Student: The target is a cyclic nucleotide-binding domain-containing protein from Bacteroidota. Its sequence: MDNETFFRLKAFFSQVPLDKEEEHHFKSLWSVKTFNQYDLITEAGNIERYFYFVLDGVQAIYILNEKGEKVVLGFSYSGSPSGVFDSFISKQPSSTFLEALKPSKLLGITFKDYQSLFSIYPDFNVWGHQFFQQILFGRLHREVELLTLSAEQRYITFMQRCPEELKVIPQKYLASYLNMKPETFSRLRTKN

The starting design, a 64-residue minibinder: MSDYMNQPVDDFHLEYSLEFAEEESGSEELYQEFRQEILDIVDSGSGITRLEVQDRVLDFLKAQ

Here is the predicted structure of the unmutated complex.
């Protein structure tokens, strides 16, 4: 793992101090995974084997509804974690898909090695507590927005915070994420 | 999920990023100028994100 790649990875875990020997061990636990555009990184029905950190690309997590349509639950991109966390932690088959929307480069860590970090380096528990609180708050805020805001308000609030990486994916994924038809998304984009 | 790195930088992420820039820089003078620029942006209350700080560090190092 080169210094730039390690900087990106360790910045995500910046709350955990590691000395040089600990850094060497930490680096050894991660493997590079590459995916082509539209590859399924994780398929529904399979157990998620990895916690991922995104070096490059854009991924979507979605389910299929009864009509076989994608219902997008979230995105990941450079500098974020990725994967199907509930399946990874519970060791139960995933109900969701993880798809590469662009050519993607990820770092993956197995459950065994991920779990060992919390045993060997106790400061990972502080990081984990804060990280999962942030995840919980984000999911709760999204739930409130979906239940209480109009389609136009969901569009406006999302576009105010939309990362540049998401501006180049097919708009049908963004429309699904905002719980609206692609035609509705297109009209709101033109109007705003 | 993806929002963590796109949120305002915290002290841990900032300190780690600046330490990395110092260690990898070929010039202490250029590093100190860069460090002060980043601290001024953070102190302005602009809401500079973790990802933006990371990108600026990498750009700074590439310019050397």
């Amino acid at each position: 793992m080169d210094n730039e790649t390690f900087f990106r990875l360790k910045a995500f875990f910046s709350q955990v101090p590691l000395d040089k020997e600990e850094e060497h061990h930490f680096k050894s636990l991660w493997s590079v995974k590459t995916f082509n555009q539209y590859d399924l990184i994780t398929e529904a029905g399979n157990i998620e084997r990895y916690f991922y950190f995104v070096l490059d690309g854009v991924q979507a997590i979605y389910i299929l509804n009864e009509k076989g349509e994608k219902v997008v639950l979230g995105f990941s991109y450079s500098g974020s974690p990725s994967g199907v966390f509930d399946s990874f932690i519970s060791k139960q088959p995933s109900s969701t898909f993880l798809e590469a929307l662009k050519p993607s480069k990820l770092l993956g860590i197995t459950f065994k090695d991920y779990q060992s970090l919390f045993s060997i380096y106790p400061d990972f528990n502080v990081w984990g507590h804060q990280f999962f609180q942030q995840i919980l708050f984000g999911r709760l805020h999204r739930e409130v927005e979906l239940l209480t805001l109009s389609a136009e308000q969901r569009y406006i609030t999302f576009m105010q915070r939309c990362p540049e990486e998401l501006k180049v994916i097919p708009q049908k994924y963004l429309a699904s994420y905002l719980n609206m038809k692609p035609e509705t998304f297109s009209r709101l984009r033109t109007k705003n | 999920m993806s929002d963590y790195m796109n949120q305002p930088v915290d002290d841990f992420h900032l300190e780690y990023s600046l330490e990395f820039a110092e260690e990898e820089s070929g010039s202490e003078e250029l590093y100190q100028e860069f460090r002060q620029e980043i601290l001024d942006i953070v102190d302005s209350g602009s809401g500079i994100t973790r990802l933006e700080v990371q990108d600026r560090v990498l750009d700074f190092l590439k310019a050397q």

Where is the site?

Tutor: The binder's first and third helices lie against the target's N-terminal helix, around target Phe7, while its N-terminal loop reaches toward target Tyr77 and Pro81. All structures here are computed, and outcomes are judged from those modelled interfaces rather than measured.

Student: Binder Ser17 touches target Phe7, and binder Phe20 touches target Asn3 and Phe7. Could you tell me whether p.Ser17Val/p.Phe20Tyr improves affinity?

Tutor: Yes, predicted affinity improves, making this mutant the incumbent, the design to beat. Both new residues meet target Phe7. Valine may suit that ring better than polar serine, but the edits share the credit.

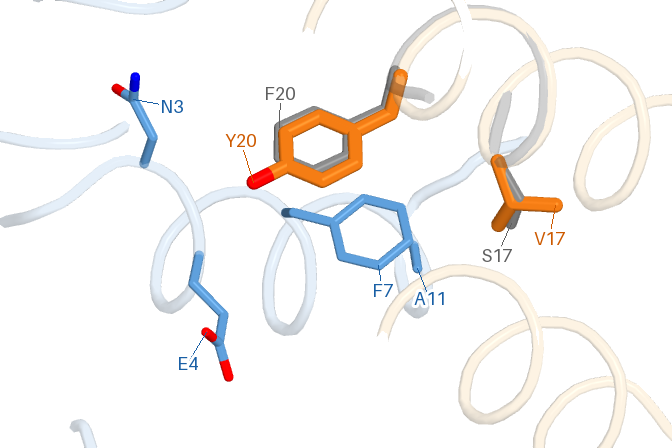
The p.Ser17Val/p.Phe20Tyr edits near target Asn3, Glu4, Phe7 and Ala11, with old side chains gray, new ones orange and target residues blue. These views use one predicted model apiece and draw its polar contacts as dashes; the text follows the consensus of the predictions, so the two can differ.

Student: Binder Lys62 grazes target Glu4. How does binding shift, if at all, with p.Lys62Arg?

Tutor: Predicted binding hardly shifts, so the incumbent stays. Arginine forms a salt bridge with target Glu4, but competition from water may limit its value.

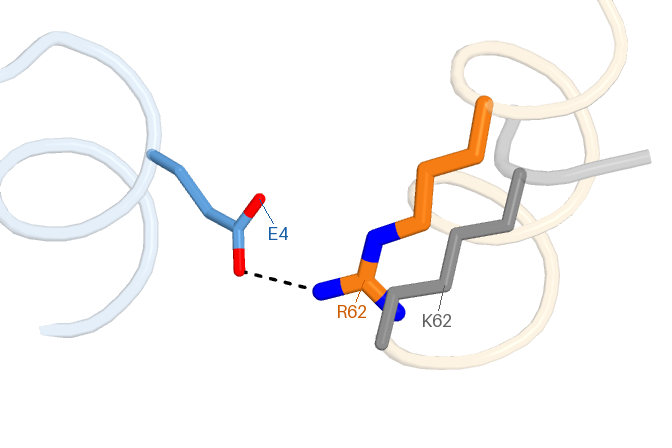
The p.Lys62Arg edit beside target Glu4.

Student: Binder Ser2 has a backbone hydrogen bond to target Tyr77, and binder Gln54 touches target Phe7. Is binding better after p.Ser2Phe/p.Gln54Val?

Tutor: Better in the prediction, and both edits carry forward. Binder Phe2 nestles among target Ile61, Phe75, Ser76, Pro81, Ser82 and Phe85, while binder Val54 meets target Phe7. Either could help by burying nonpolar surface.

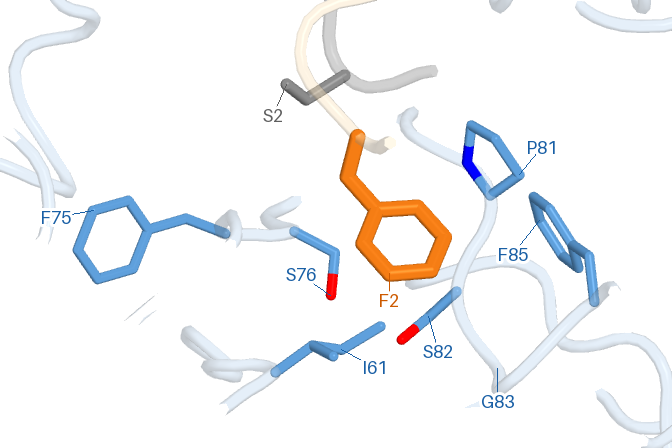
The p.Ser2Phe edit among target Ile61, Phe75, Pro81 and Phe85.

Student: Binder Tyr16 lies against target Phe7, Lys10, Ala11 and Ser14. Does p.Tyr16Leu enhance binding?

Tutor: No, it reduces predicted binding and is dropped. Leucine keeps the other contacts but loses target Phe7, perhaps lacking the ring's reach and breadth.

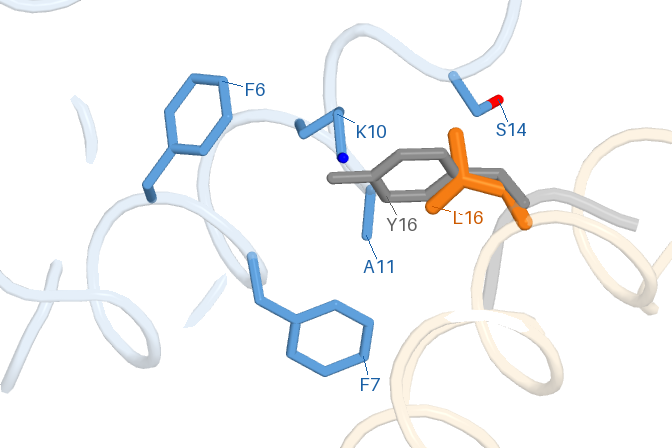
The p.Tyr16Leu edit near target Phe7, Lys10, Ala11 and Ser14.

Student: Binder Val17 and Tyr20 both touch target Phe7. How would you categorise p.Val17Ser/p.Tyr20Phe?

Tutor: Affinity-reducing, as computed, so valine and tyrosine stay. The restored residues still touch target Phe7, and phenylalanine adds target Asn3, but binder Phe2 loses target Pro81 and Phe85. This supports the earlier paired change without separating its halves.

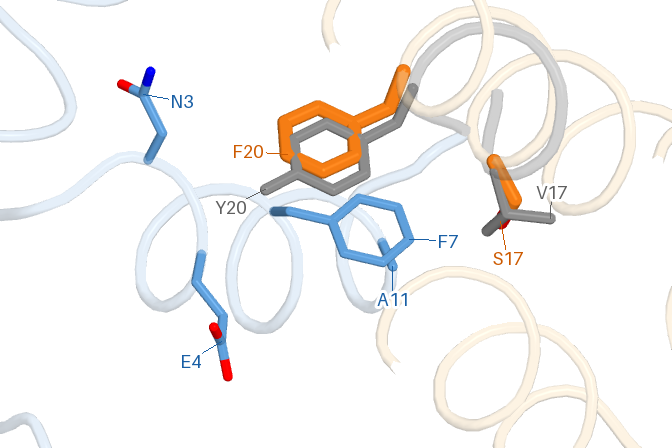
The p.Val17Ser/p.Tyr20Phe edits near target Asn3, Glu4, Phe7 and Ala11.

Student: Binder Met5 rests on target Gly79 and Ser80, and binder Glu24 just brushes target Asn3. What's the verdict on p.Met5Ala/p.Glu24Lys?

Tutor: Indifferent: no real predicted change, and neither is kept. Alanine touches target Tyr77 and Gly79, while lysine remains peripheral. New hydrogen bonds elsewhere may offset lost packing.

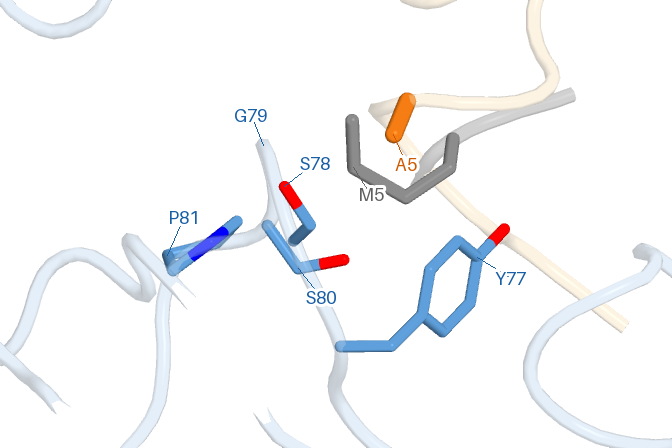
The p.Met5Ala edit beside target Tyr77, Gly79 and Ser80.

Student: Binder His13 contacts target Ala11 and Ser14. Can you tell me whether p.His13Phe improves affinity?

Tutor: Yes, modelled affinity improves, giving a new incumbent. Phenylalanine touches only target Ser14, and the binder's loop rearranges its contacts. A less polar ring may be easier to bury, though the contacts don't clearly explain the gain.

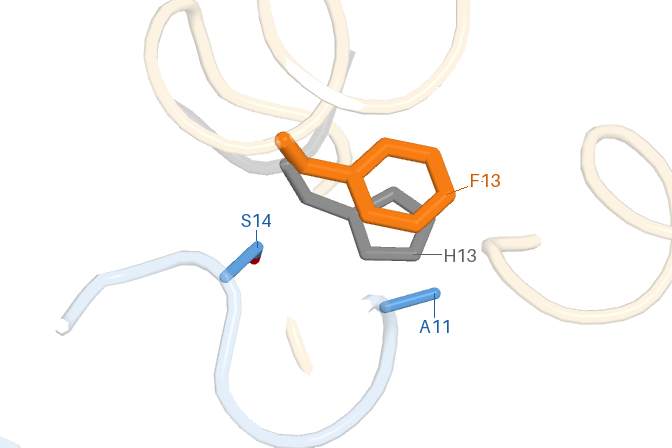
The p.His13Phe edit beside target Ala11 and Ser14.

Student: Binder Tyr20 now touches target Asn3 and Phe7. Which way, if any, does binding shift with p.Tyr20Gln?

Tutor: Sharply downward in the prediction, so tyrosine stays. Glutamine still reaches target Phe7, but a flexible amide probably covers it less well than a ring does.

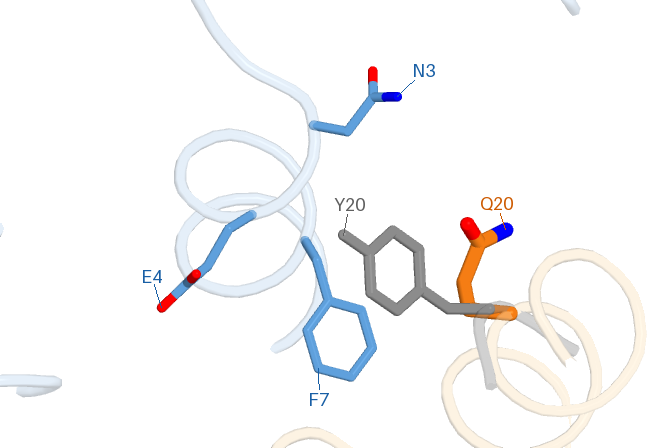
The p.Tyr20Gln edit near target Asn3, Glu4 and Phe7.

Student: Binder Tyr4 lies along target Gly138, His141 and Arg142 and hydrogen-bonds to target Glu145 and Arg161. Binder Val17 touches target Phe7. Is binding better after p.Tyr4Leu/p.Val17Trp, or not?

Tutor: It's predicted to be far worse, and both are discarded. The mutant has no reliable modelled placement. Leucine cannot make tyrosine's side-chain hydrogen bonds, and tryptophan may crowd target Phe7, but either explanation is conjecture.

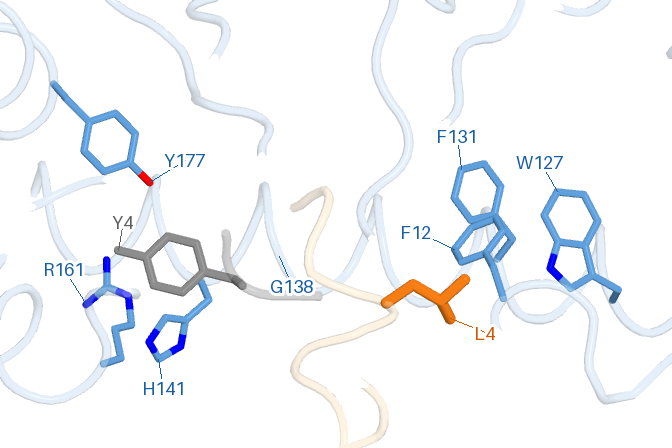
The p.Tyr4Leu edit, laid onto the earlier design's pose, near target Gly138, His141 and Arg161.

Student: Binder Phe2 sits among target Pro81, Ser82, Phe85, Phe131 and Ile135. Does p.Phe2Ser enhance binding?

Tutor: No, it greatly reduces predicted binding, so phenylalanine stays. Serine finds no lasting contact, and the binder repositions. This lone edit suggests the ring is a hydrophobic anchor.

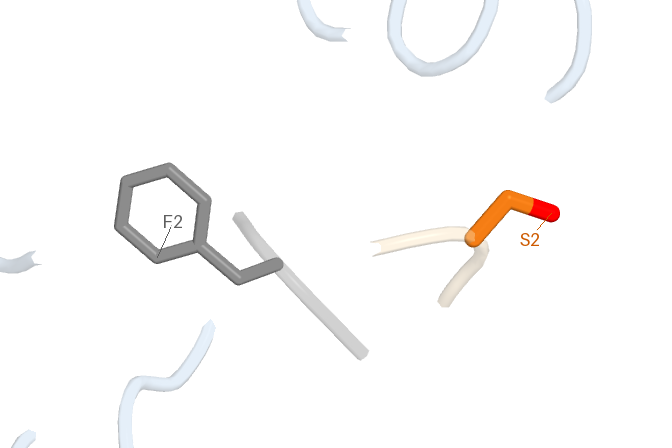
The p.Phe2Ser edit, with the old binder laid onto the new pose and no target residue close enough to draw.

Student: Binder Asn6 has a backbone hydrogen bond to target Gln134, and binder Lys62 skims target Glu4. Which category fits p.Asn6Lys/p.Lys62Arg?

Tutor: Affinity-enhancing, by prediction; this becomes the incumbent. Binder Lys6 leans on target Tyr77 and forms a salt bridge with target Glu165, while binder Arg62 pairs with target Glu4. The pose shifts, and binder Met1 gains target Phe75, Tyr77 and Leu166. Arginine alone was neutral earlier, which points toward lysine, though the surrounding design has since changed.

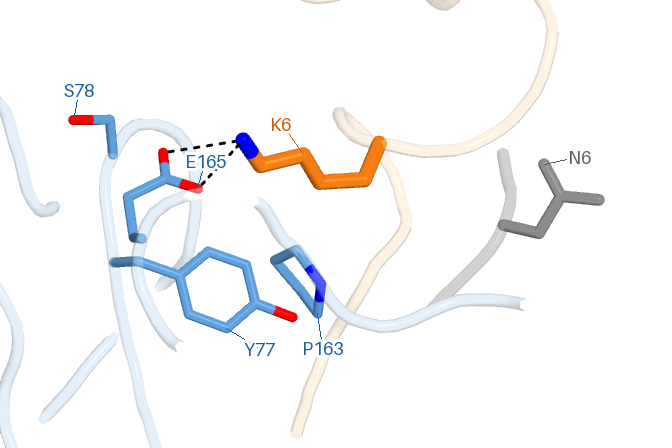
The p.Asn6Lys edit near target Tyr77 and Glu165, with the old binder laid onto the new pose.

Student: Binder Phe12 rests against target Ser14 and Gln15. What's the verdict on p.Phe12Lys?

Tutor: Favorable: stronger predicted binding, so it is kept. Lysine makes no persistent target contact, but binder Asp55 gains a salt bridge with target Arg8, even as binder Arg62 nears that same positive charge. The benefit may be indirect; the contacts leave it uncertain.

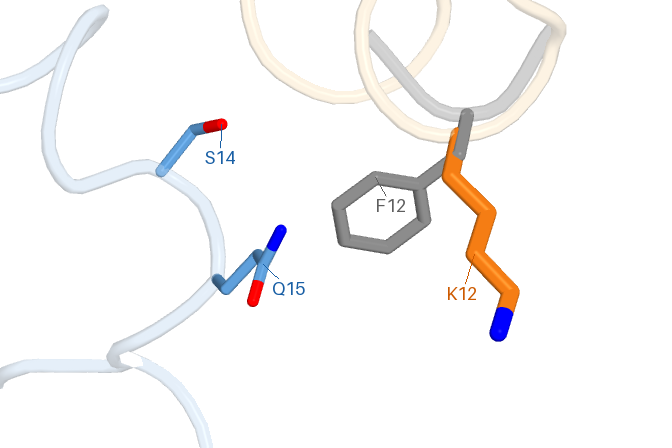
The p.Phe12Lys edit near target Ser14 and Gln15.

Student: Binder Met1 touches target Phe75, Tyr77, Phe158, Leu166 and Tyr177, and binder Asp55 pairs with target Arg8. Would p.Met1Val/p.Asp55Gly improve affinity?

Tutor: No, predicted affinity drops, and the incumbent stands. The pose moves, valine touches only target Ile61, and glycine gives up the salt bridge. Shorter reach, the lost charge or glycine loosening the helix could each contribute.

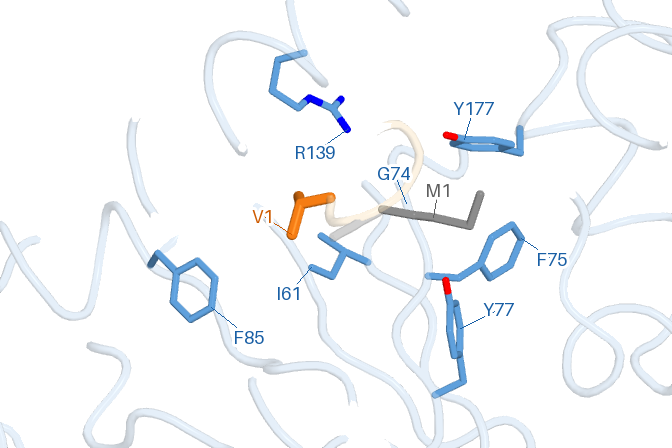
The p.Met1Val edit near target Ile61, Phe75, Tyr77 and Tyr177.

Student: Binder Tyr16 now lies on target Lys10 and Ser14. How does binding respond to p.Tyr16Asp?

Tutor: Predicted binding shifts far downward, so tyrosine remains. Aspartate only grazes target Ser14 and Gln15, forming no salt bridge with target Lys10. As with leucine, losing the broad ring seems costly.

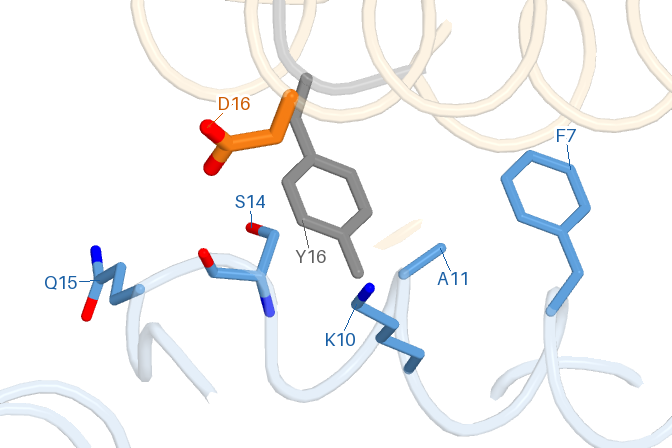
The p.Tyr16Asp edit near target Lys10, Ser14 and Gln15.

Student: Binder Tyr4 now touches target Phe12, and binder Tyr20 touches target Phe7. Is binding better after p.Tyr4Arg/p.Tyr20Gln?

Tutor: No, far worse as modelled, and neither is kept. Arginine meets target Gln134; glutamine touches target Phe7 and hydrogen-bonds to target Lys10. Glutamine alone was very damaging earlier, so arginine's share is unknown.

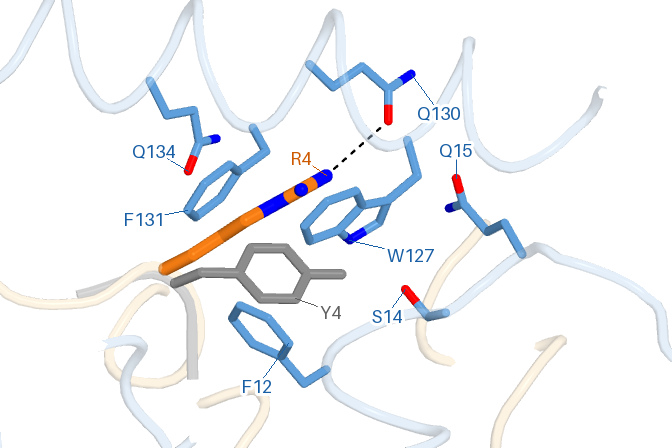
The p.Tyr4Arg edit near target Phe12, Phe131 and Gln134.

Student: Which design comes out best?

Tutor: The incumbent from p.Phe12Lys, predicted to bind far better than the start, with a confidently modelled interface. It carries p.Ser2Phe/p.Asn6Lys/p.Phe12Lys/p.His13Phe/p.Ser17Val/p.Phe20Tyr/p.Gln54Val/p.Lys62Arg.

Its sequence: MFDYMKQPVDDKFLEYVLEYAEEESGSEELYQEFRQEILDIVDSGSGITRLEVVDRVLDFLRAQ

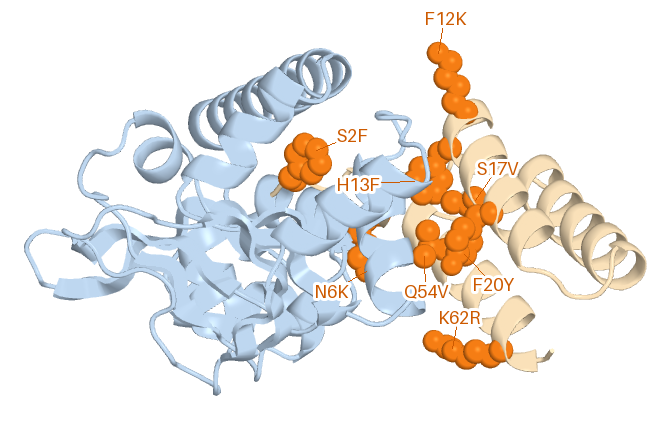
The final complex, with the target pale blue, the binder pale orange and side chains that differ from the start as orange spheres.

Student: So what does this target want?

Tutor: The predictions favor covering two hydrophobic patches. Target Phe7 takes binder Tyr20 and the aliphatic Val17, Val54, Val57 and Leu58. Target Phe12, Pro81, Phe131 and Ile135 take binder Phe2, with binder Met1 reaching target Phe75 and Leu166 nearby. Binder Phe13 and Tyr16 lay rings beside target Ser14, while binder position 12 does better with lysine than phenylalanine.

Binder Lys6, Asp55 and Arg62 complement target Glu165, Arg8 and Glu4 respectively, though none is shown to help alone.

Above all, the predictions favor keeping the rings at binder positions 2, 16 and 20: avoid smaller polar replacements there, and even leucine at 16.